# Editing an antibody against an Sm-like protein

The target is a putative snRNP Sm-like protein from the TACK group of archaea: MSEPATQQLMDSSFGKTVLLVLKGGKTIRGLLKNYDIYLNVVLENAEEVSQDGKSRDLGTIVVRGDNIVIVSPVAQG

The starting binder is an antibody Fv: VH: QVQLVQSGSELKKPGASVRISCKASGYTFTDHETNWVRQAPGQGLEWMGWIFALLDRTTYAQAFTGRFVFSLDTSVNTAYLQINSLEAGDTAVYYCARDLPGHPGALGYWGQGTLVTVSS VL: QSALTQPPSASGSPGQSVTISCTGTSSNIGRYDYVSWYQQHPGSAPKLIIYEVSKRPSGVPDRFSGSKSGNTASLTVSGLQAEDEADYYCSSLAPGQTLVFGGGTKLTVL

Backbone model:
């Protein structure tokens, strides 16, 4: 179960692009399409963003909640 | 060429059950929620909930927690709505719908609707 | 349940503009920029005409426009035409990954 503040952030981020930092330091960006109470998330149009400036398209993916260290909303233009 | 094709109209007596199907094509069925929307004769749209294969999640609007059951058969890309213990007030057109890609809650694709009539 | 309030009817003459309001709360329209509008002609499924407050799907004329301020969203239909006579529904995201609809507005073109 996620903490109440984490649930509020996820709810306010629903349908928006988020940045996830995973265990091990990987950074994934995508539209927060769905999530559950364990913070398993589905990202749409997801991409892995590497330190060398390259990105890799991942499409629609599931990220397990136990691998997520940081969830950050990305500003919309 | 996203399509949602629903099963035909149903005439049922109170107390019976009905199962409406919604066959999807033109997209990866498991990647998208299937929404159900009810419209009683002469009335507005009511969101009933959605079902989602990828996270094995089902969400019902509060008014529809009970006699209404969503299910999927992903082998034939079909969503189902089952209504148990039918009442006269269940008479309505039932729609399945899917959101636009990247826009949760924007229901861009709709089935043609299934009329369920409950009368004695 | 109608969690969003719309006027039950609206009318205008051909060529005029009509605005239909959709009032929710700080928990739905006021919280999310995920307001949609649907047009429904008799006997047909609803058709999405506005999403994300103000965006139009491909094929929807630019005389349909949307906006919101605070807890109230608005649909404006300009250059009113006979085929615009229909029922119009708003919807919004709501907490818990849910949707709510307005009660609908019957638009009559006089």
């Amino acid at each position: 179960m996620s903490e109440p503040a984490t649930q509020q952030l996820m709810d306010s981020s629903f349908g928006k692009t988020v940045l996830l930092v995973l265990k091990g330091g990987k950074t994934i960006r995508g539209l927060l399409k769905n999530y559950d109470i364990y913070l398993n998330v589905v990202l749409e149009n997801a991409e892995e963003v590497s330190q060398d400036g390259k990105s890799r398209d991942l499409g629609t993916i599931v990220v397990r909640g136990d691998n997520i260290v940081i969830v950050s909303p990305v500003a919309q233009g | 060429q996203v399509q949602l094709v629903q099963s035909g109209s149903e005439l049922k007596k109170p107390g019976a059950s009905v199962r409406i199907s919604c066959k999807a094509s033109g997209y990866t069925f498991t990647d998208h929620e299937t929404n159900w929307v009810r419209q009683a004769p002469g009335q507005g749209l009511e969101w009933m909930g959605w079902i989602f294969a990828l996270l094995d999640r089902t969400t019902y609007a509060q008014a529809f927690t009970g006699r209404f059951v969503f299910s999927l058969d992903t082998s034939v890309n079909t969503a189902y709505l089952q209504i148990n213990s039918l009442e006269a007030g269940d008479t309505a057109v039932y729609y399945c719908a899917r959101d636009l890609p990247g826009h949760p809650g924007a229901l861009g694709y709709w089935g043609q609707g299934t009329l369920v009539t409950v009368s004695s | 349940q109608s969690a969003l309030t719309q006027p039950p009817s609206a009318s205008g003459s051909p060529g005029q503009s009509v605005t239909i309001s959709c009032t929710g709360t700080s928990s739905n329209i006021g919280r999310y920029d995920y307001v949609s509008w649907y047009q429904q002609h008799p006997g047909s499924a609803p058709k999405l005409i506005i999403y994300e407050v103000s965006k139009r799907p491909s094929g929807v004329p630019d005389r349909f426009s949307g906006s919101k301020s605070g807890n109230t969203a608005s649909l404006t239909v300009s250059g009113l035409q006979a085929e615009d006579e229909a029922d119009y529904y708003c919807s919004s995201l709501a907490p818990g990954q849910t949707l709510v609809f307005g009660g609908g507005t019957k638009l009559t073109v006089l």

Numbering runs sequentially along each chain, and binder residues are labelled VH or VL. The site on the target is mostly strand, including G15, K16, L31 through D36, V42, E44 and V62, with F14 and T60 in loops and D11 in a helix. Every structure and binding effect described here is a computed prediction, not a measurement.

## VL Y34H

Problem: Is the VL Y34H mutant predicted to have less affinity for the target than the starting design?

Solution: No, it is predicted to have more. VL Y34, in CDR-L1, rests against target G15 and hydrogen bonds to its backbone. Histidine does both as well, so the contacts do not explain the gain, though a smaller polar ring may fit more comfortably against the backbone. The edit is carried forward.

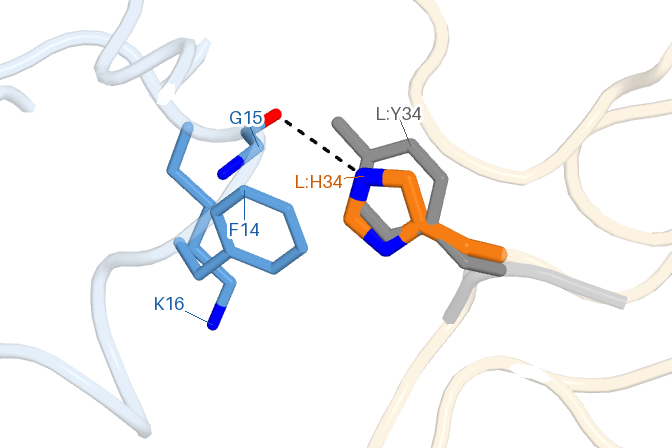
VL Y34H beside target F14, G15 and K16, with the old side chain gray, the new one orange and the target's residues blue. In every panel, a dashed line is a polar contact in that particular model; the discussion ignores those that don't recur across predictions.

## VH L55F

Problem: Would VH L55F leave the modelled binding of the best design so far unaffected?

Solution: No, modelled binding drops sharply. VH L55, in CDR-H2, nestles against target N34, Y35 and V42. With phenylalanine, the antibody cannot be placed reliably on the target. Both side chains are hydrophobic, so the likely trouble is shape: a broad, rigid ring may not fit where a branched leucine does. Leucine stays.

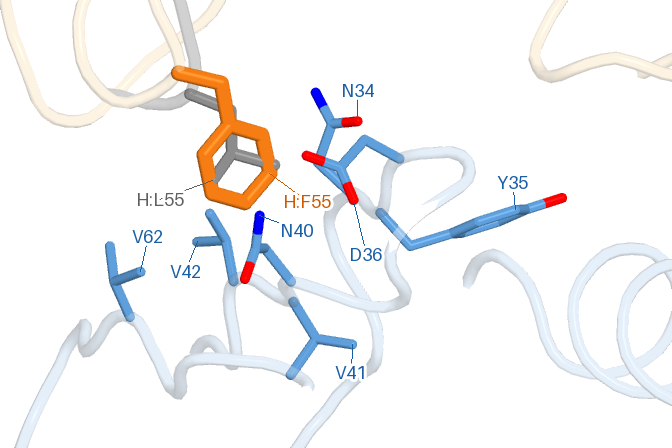
VH L55F with nearby target residues, including N34, Y35 and V42.

## VH D99N

Problem: How does VH D99N alter predicted recognition of the target?

Solution: Recognition worsens. VH D99, in CDR-H3, forms a salt bridge with target K33, whereas asparagine makes no lasting contact with the target. Elsewhere, VH R57 stops packing against target Y35, VH P104 leaves target L31, and VL H34 loses its hydrogen bond to target G15. Asparagine is close to aspartate in size but neutral, which suggests that the charge matters. The edit is dropped.

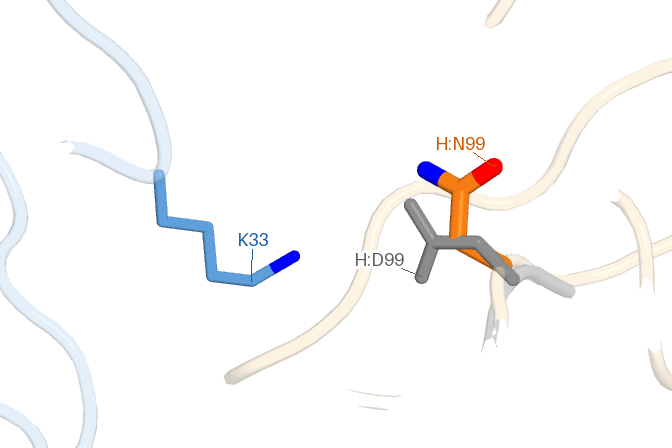
VH D99N beside target K33.

## VH L55W

Problem: Is the VH L55W mutant expected to hold less affinity than the best design so far?

Solution: Yes, it is expected to hold far less. Tryptophan replaces the leucine lying against target N34, Y35 and V42, and no trustworthy bound arrangement emerges. Together with the phenylalanine result, this suggests that the spot has little room for an aromatic ring. Leucine is again retained.

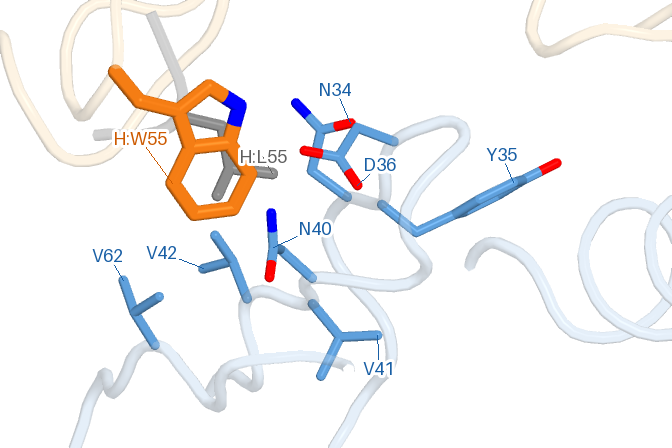
VH L55W with nearby target residues, including N34, Y35 and V42.

## VH E33S

Problem: Is it true that VH E33S would make no difference to predicted binding?

Solution: No, predicted binding falls steeply. VH E33, in CDR-H1, makes a salt bridge with target K33 and a hydrogen bond with target N34. The serine mutant has no dependable pose. Serine is uncharged and probably too short to reach these partners, so one edit may remove both interactions. Glutamate stays.

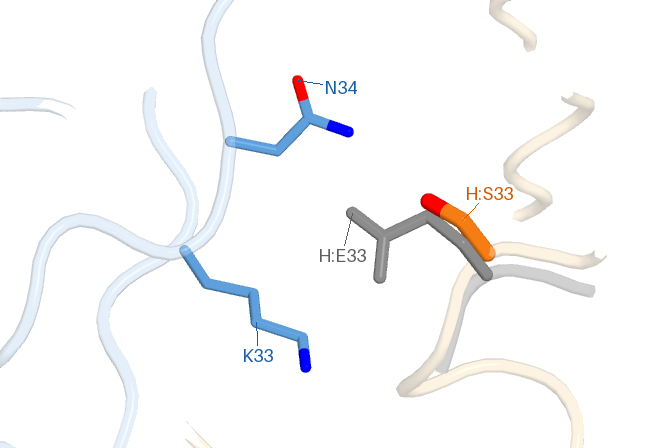
VH E33S beside target K33 and N34.

## VH R57Y

Problem: What does VH R57Y do to modelled recognition of the target?

Solution: Recognition weakens. VH R57, in CDR-H2, hydrogen bonds to target N34 and the backbone of target Y35, and it lies against target Y35 and D36. Tyrosine keeps only the D36 contact.

The surroundings adjust: VH E33 and VH F52 gain packing against target K33, and VH W50 meets target F14 while VH P104 leaves it. The new packing apparently cannot replace the hydrogen bonds of a long, flexible side chain with several donors. The edit is set aside.

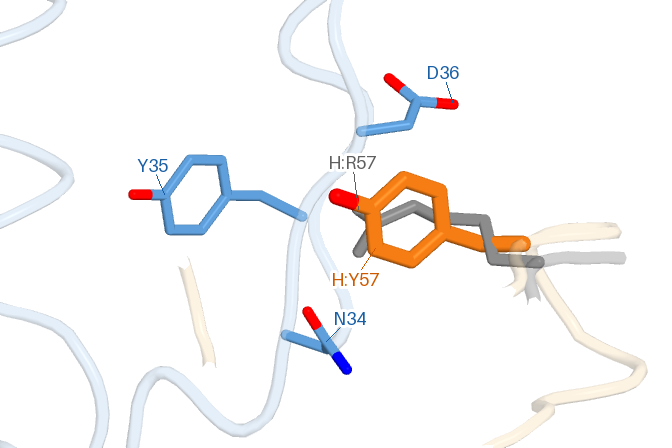
VH R57Y beside target N34, Y35 and D36.

## VL Q97L

Problem: Does the VL Q97L mutant have lower computed affinity than the best design so far?

Solution: Yes, its computed affinity is much lower. VL Q97, in CDR-L3, lies against target F14 and Y35 and hydrogen bonds to the Y35 backbone. With leucine, the position of the antibody becomes uncertain. Aromatic neighbours might seem to invite a hydrophobic residue, but a leucine side chain cannot hydrogen bond and may leave that backbone without a partner. Glutamine is kept.

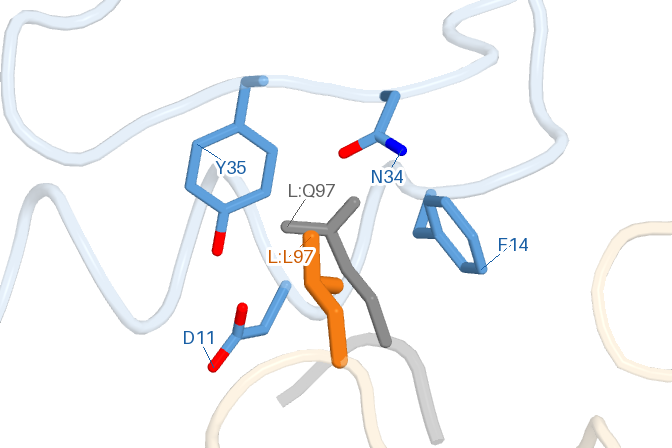
VL Q97L beside target D11, F14, N34 and Y35.

## VH F52L

Problem: Would predicted binding be unaffected by VH F52L?

Solution: Yes, it is essentially unaffected. VH F52, in CDR-H2, covers target N34 and V42, while leucine reaches only N34. Meanwhile, VH L55 picks up target V62, and VH P104 trades target L31 for K33. The ring seems dispensable when another sizeable hydrophobic side chain takes its place. With no clear gain, phenylalanine remains.

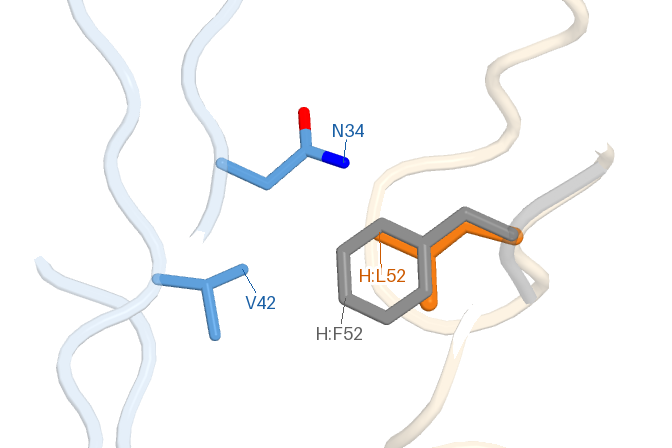
VH F52L beside target N34 and V42.

## VH D99E

Problem: How does VH D99E change the way the binder is predicted to recognise the target?

Solution: Recognition is about the same. Glutamate forms the salt bridge with target K33 just as aspartate does. Set beside VH D99N, this suggests that the position needs a negative charge and can tolerate an extra methylene group. The best design so far keeps its aspartate.

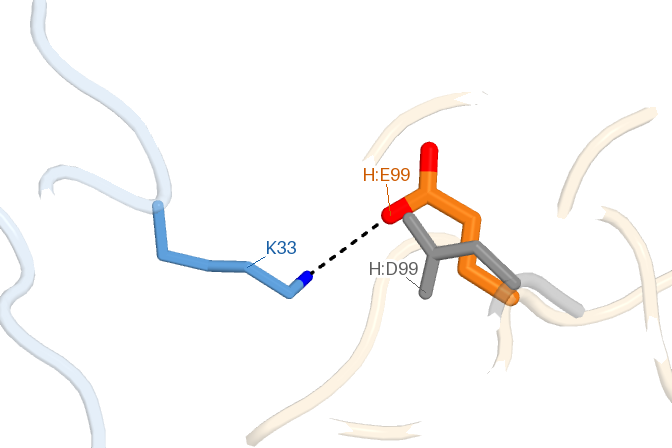
VH D99E beside target K33.

## VH F52S

Problem: Is the VH F52S mutant predicted to retain less affinity than the best design so far?

Solution: Yes, it is predicted to retain far less. Serine replaces the ring that covers target N34 and V42, and no convincing complex results. Since leucine is tolerated here, the likely cause is lost hydrophobic bulk, with the small polar side chain leaving a gap. The edit is discarded.

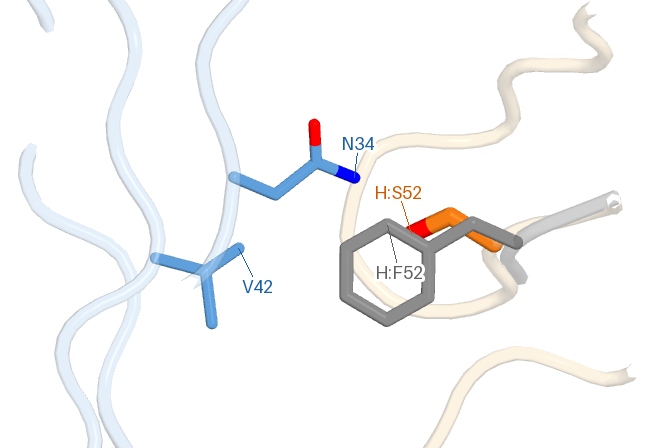
VH F52S beside target N34 and V42.

## VH D31F

Problem: Is it true that VH D31F would leave modelled binding as it is?

Solution: No, modelled binding rises. VH D31, in CDR-H1, touches target T60 but makes no salt bridge or hydrogen bond with the target. Phenylalanine has the same partner, so the contacts alone do not explain the result. A nonpolar ring may suit the threonine's methyl group better, and it would avoid the cost of stripping water from a charge. The edit joins VL Y34H in the best design so far.

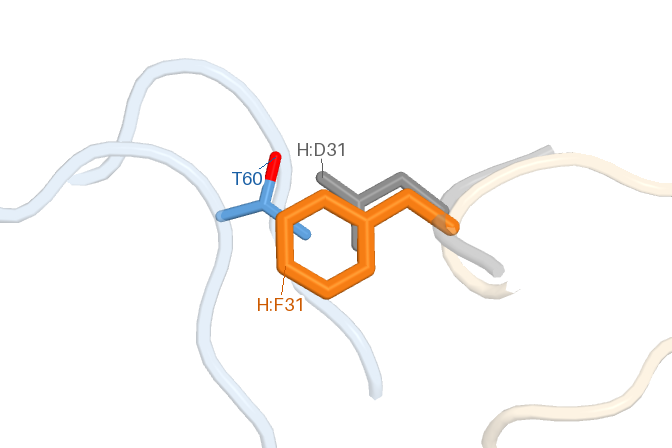
VH D31F beside target T60.

## VH E33H

Problem: With VH D31F in place, how does VH E33H affect predicted recognition?

Solution: Recognition becomes much worse. The glutamate that engages target K33 and N34 gives way to histidine, and the mutant has no reliable bound pose. Histidine can hydrogen bond, but like serine it offers the lysine no negative charge, which may explain both results. Glutamate remains.

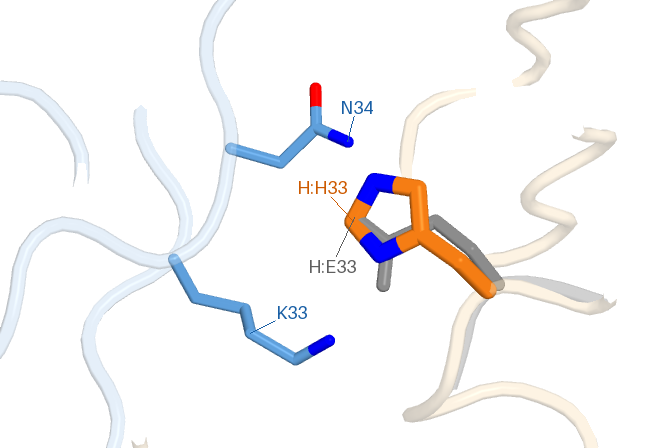
VH E33H laid onto the earlier design's pose, beside target K33 and N34.

## VH G102N

Problem: Is the VH G102N mutant expected to have less affinity than the best design so far?

Solution: No, it is expected to have more. VH G102, in CDR-H3, hydrogen bonds to target E44 through its own backbone, and asparagine preserves that bond. No new contact accounts for the gain. Asparagine tolerates some of the backbone shapes that glycine adopts, so it may steady the loop without distorting it. The edit is carried forward.

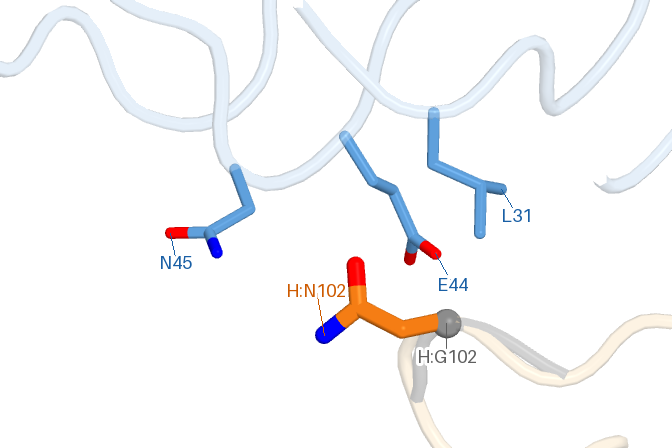
VH G102N beside target L31, E44 and N45.

## VH E33H in the VH G102N background

Problem: Now that the design also carries VH G102N, would VH E33H leave predicted binding unaffected?

Solution: No, predicted binding again drops sharply. Without the glutamate that pairs with target K33 and N34, the antibody still cannot be positioned with confidence. The change in CDR-H3 does not appear to make up for the missing acid, and histidine is not adopted.

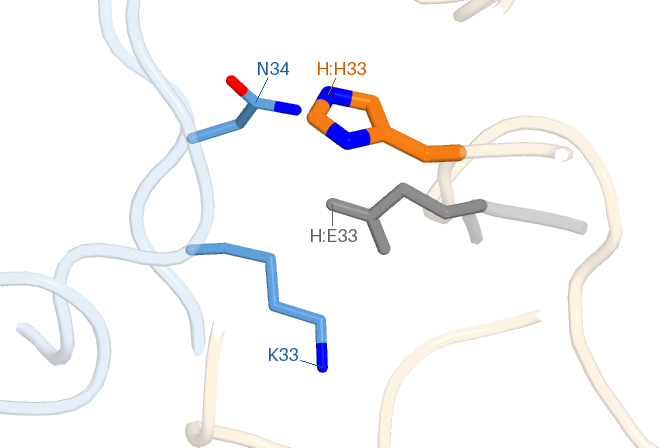
VH E33H beside target K33 and N34.

## VH P104V

Problem: How does VH P104V alter modelled recognition of the target?

Solution: Recognition improves. VH P104, in CDR-H3, sits against target F14, G15 and L31. Valine keeps F14 and G15 and touches target K33 in place of L31, which VH N102 now covers. A hydrogen bond from the VL G96 backbone to target D11 is lost. Valine stays compact and hydrophobic while lifting proline's backbone constraint, which may let the loop settle more closely. The edit is kept.

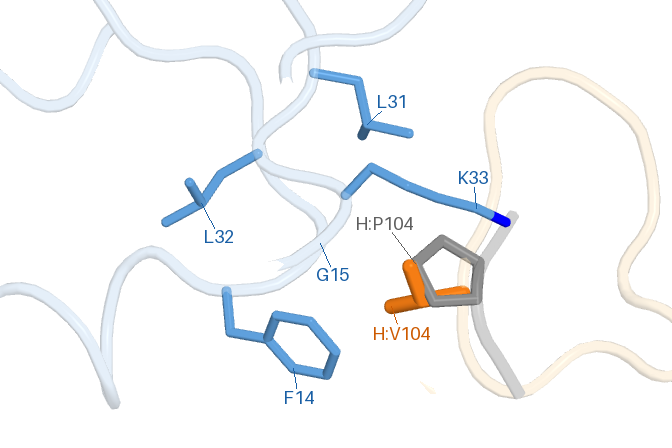
VH P104V beside target F14, G15, L31, L32 and K33.

## The resulting design

The best design overall combines VL Y34H with VH D31F + G102N + P104V: VH: QVQLVQSGSELKKPGASVRISCKASGYTFTFHETNWVRQAPGQGLEWMGWIFALLDRTTYAQAFTGRFVFSLDTSVNTAYLQINSLEAGDTAVYYCARDLPNHVGALGYWGQGTLVTVSS VL: QSALTQPPSASGSPGQSVTISCTGTSSNIGRYDHVSWYQQHPGSAPKLIIYEVSKRPSGVPDRFSGSKSGNTASLTVSGLQAEDEADYYCSSLAPGQTLVFGGGTKLTVL

Its interface is modelled with confidence, and it is predicted to bind far better than the starting design.

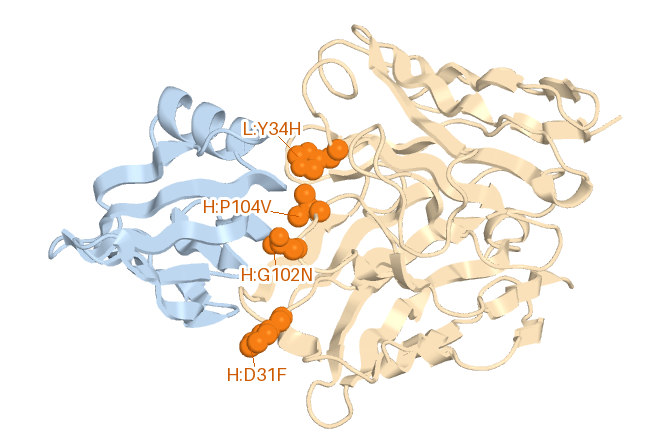
The whole final complex, with the target pale blue, the binder pale orange and the side chains that differ from the start shown as orange spheres.

## What this target wants from a binder

The predictions favor a polar core around target K33, N34 and Y35. That means glutamate at VH 33, either aspartate or glutamate at VH 99, and side chains that can hydrogen bond to the target's Y35 backbone, namely arginine at VH 57 and glutamine at VL 97.

Beside this core, they favor hydrophobic side chains of fitting size: leucine at VH 55, and phenylalanine or leucine at VH 52. The modelled gains come from phenylalanine at VH 31 against target T60, valine at VH 104 against target F14 and G15, histidine at VL 34 against target G15, and asparagine at VH 102, whose backbone holds target E44.

The final model also places VH L54 on target V42 and V62, VL L93 on target F14, and VL R31 and VL Y32 at target D11, though no mutant tests these positions.

The predictions argue against neutralising either acid facing target K33, putting a large ring at VH 55, shrinking VH 52 to serine, or giving up the hydrogen bonds of VH R57 and VL Q97 for packing alone.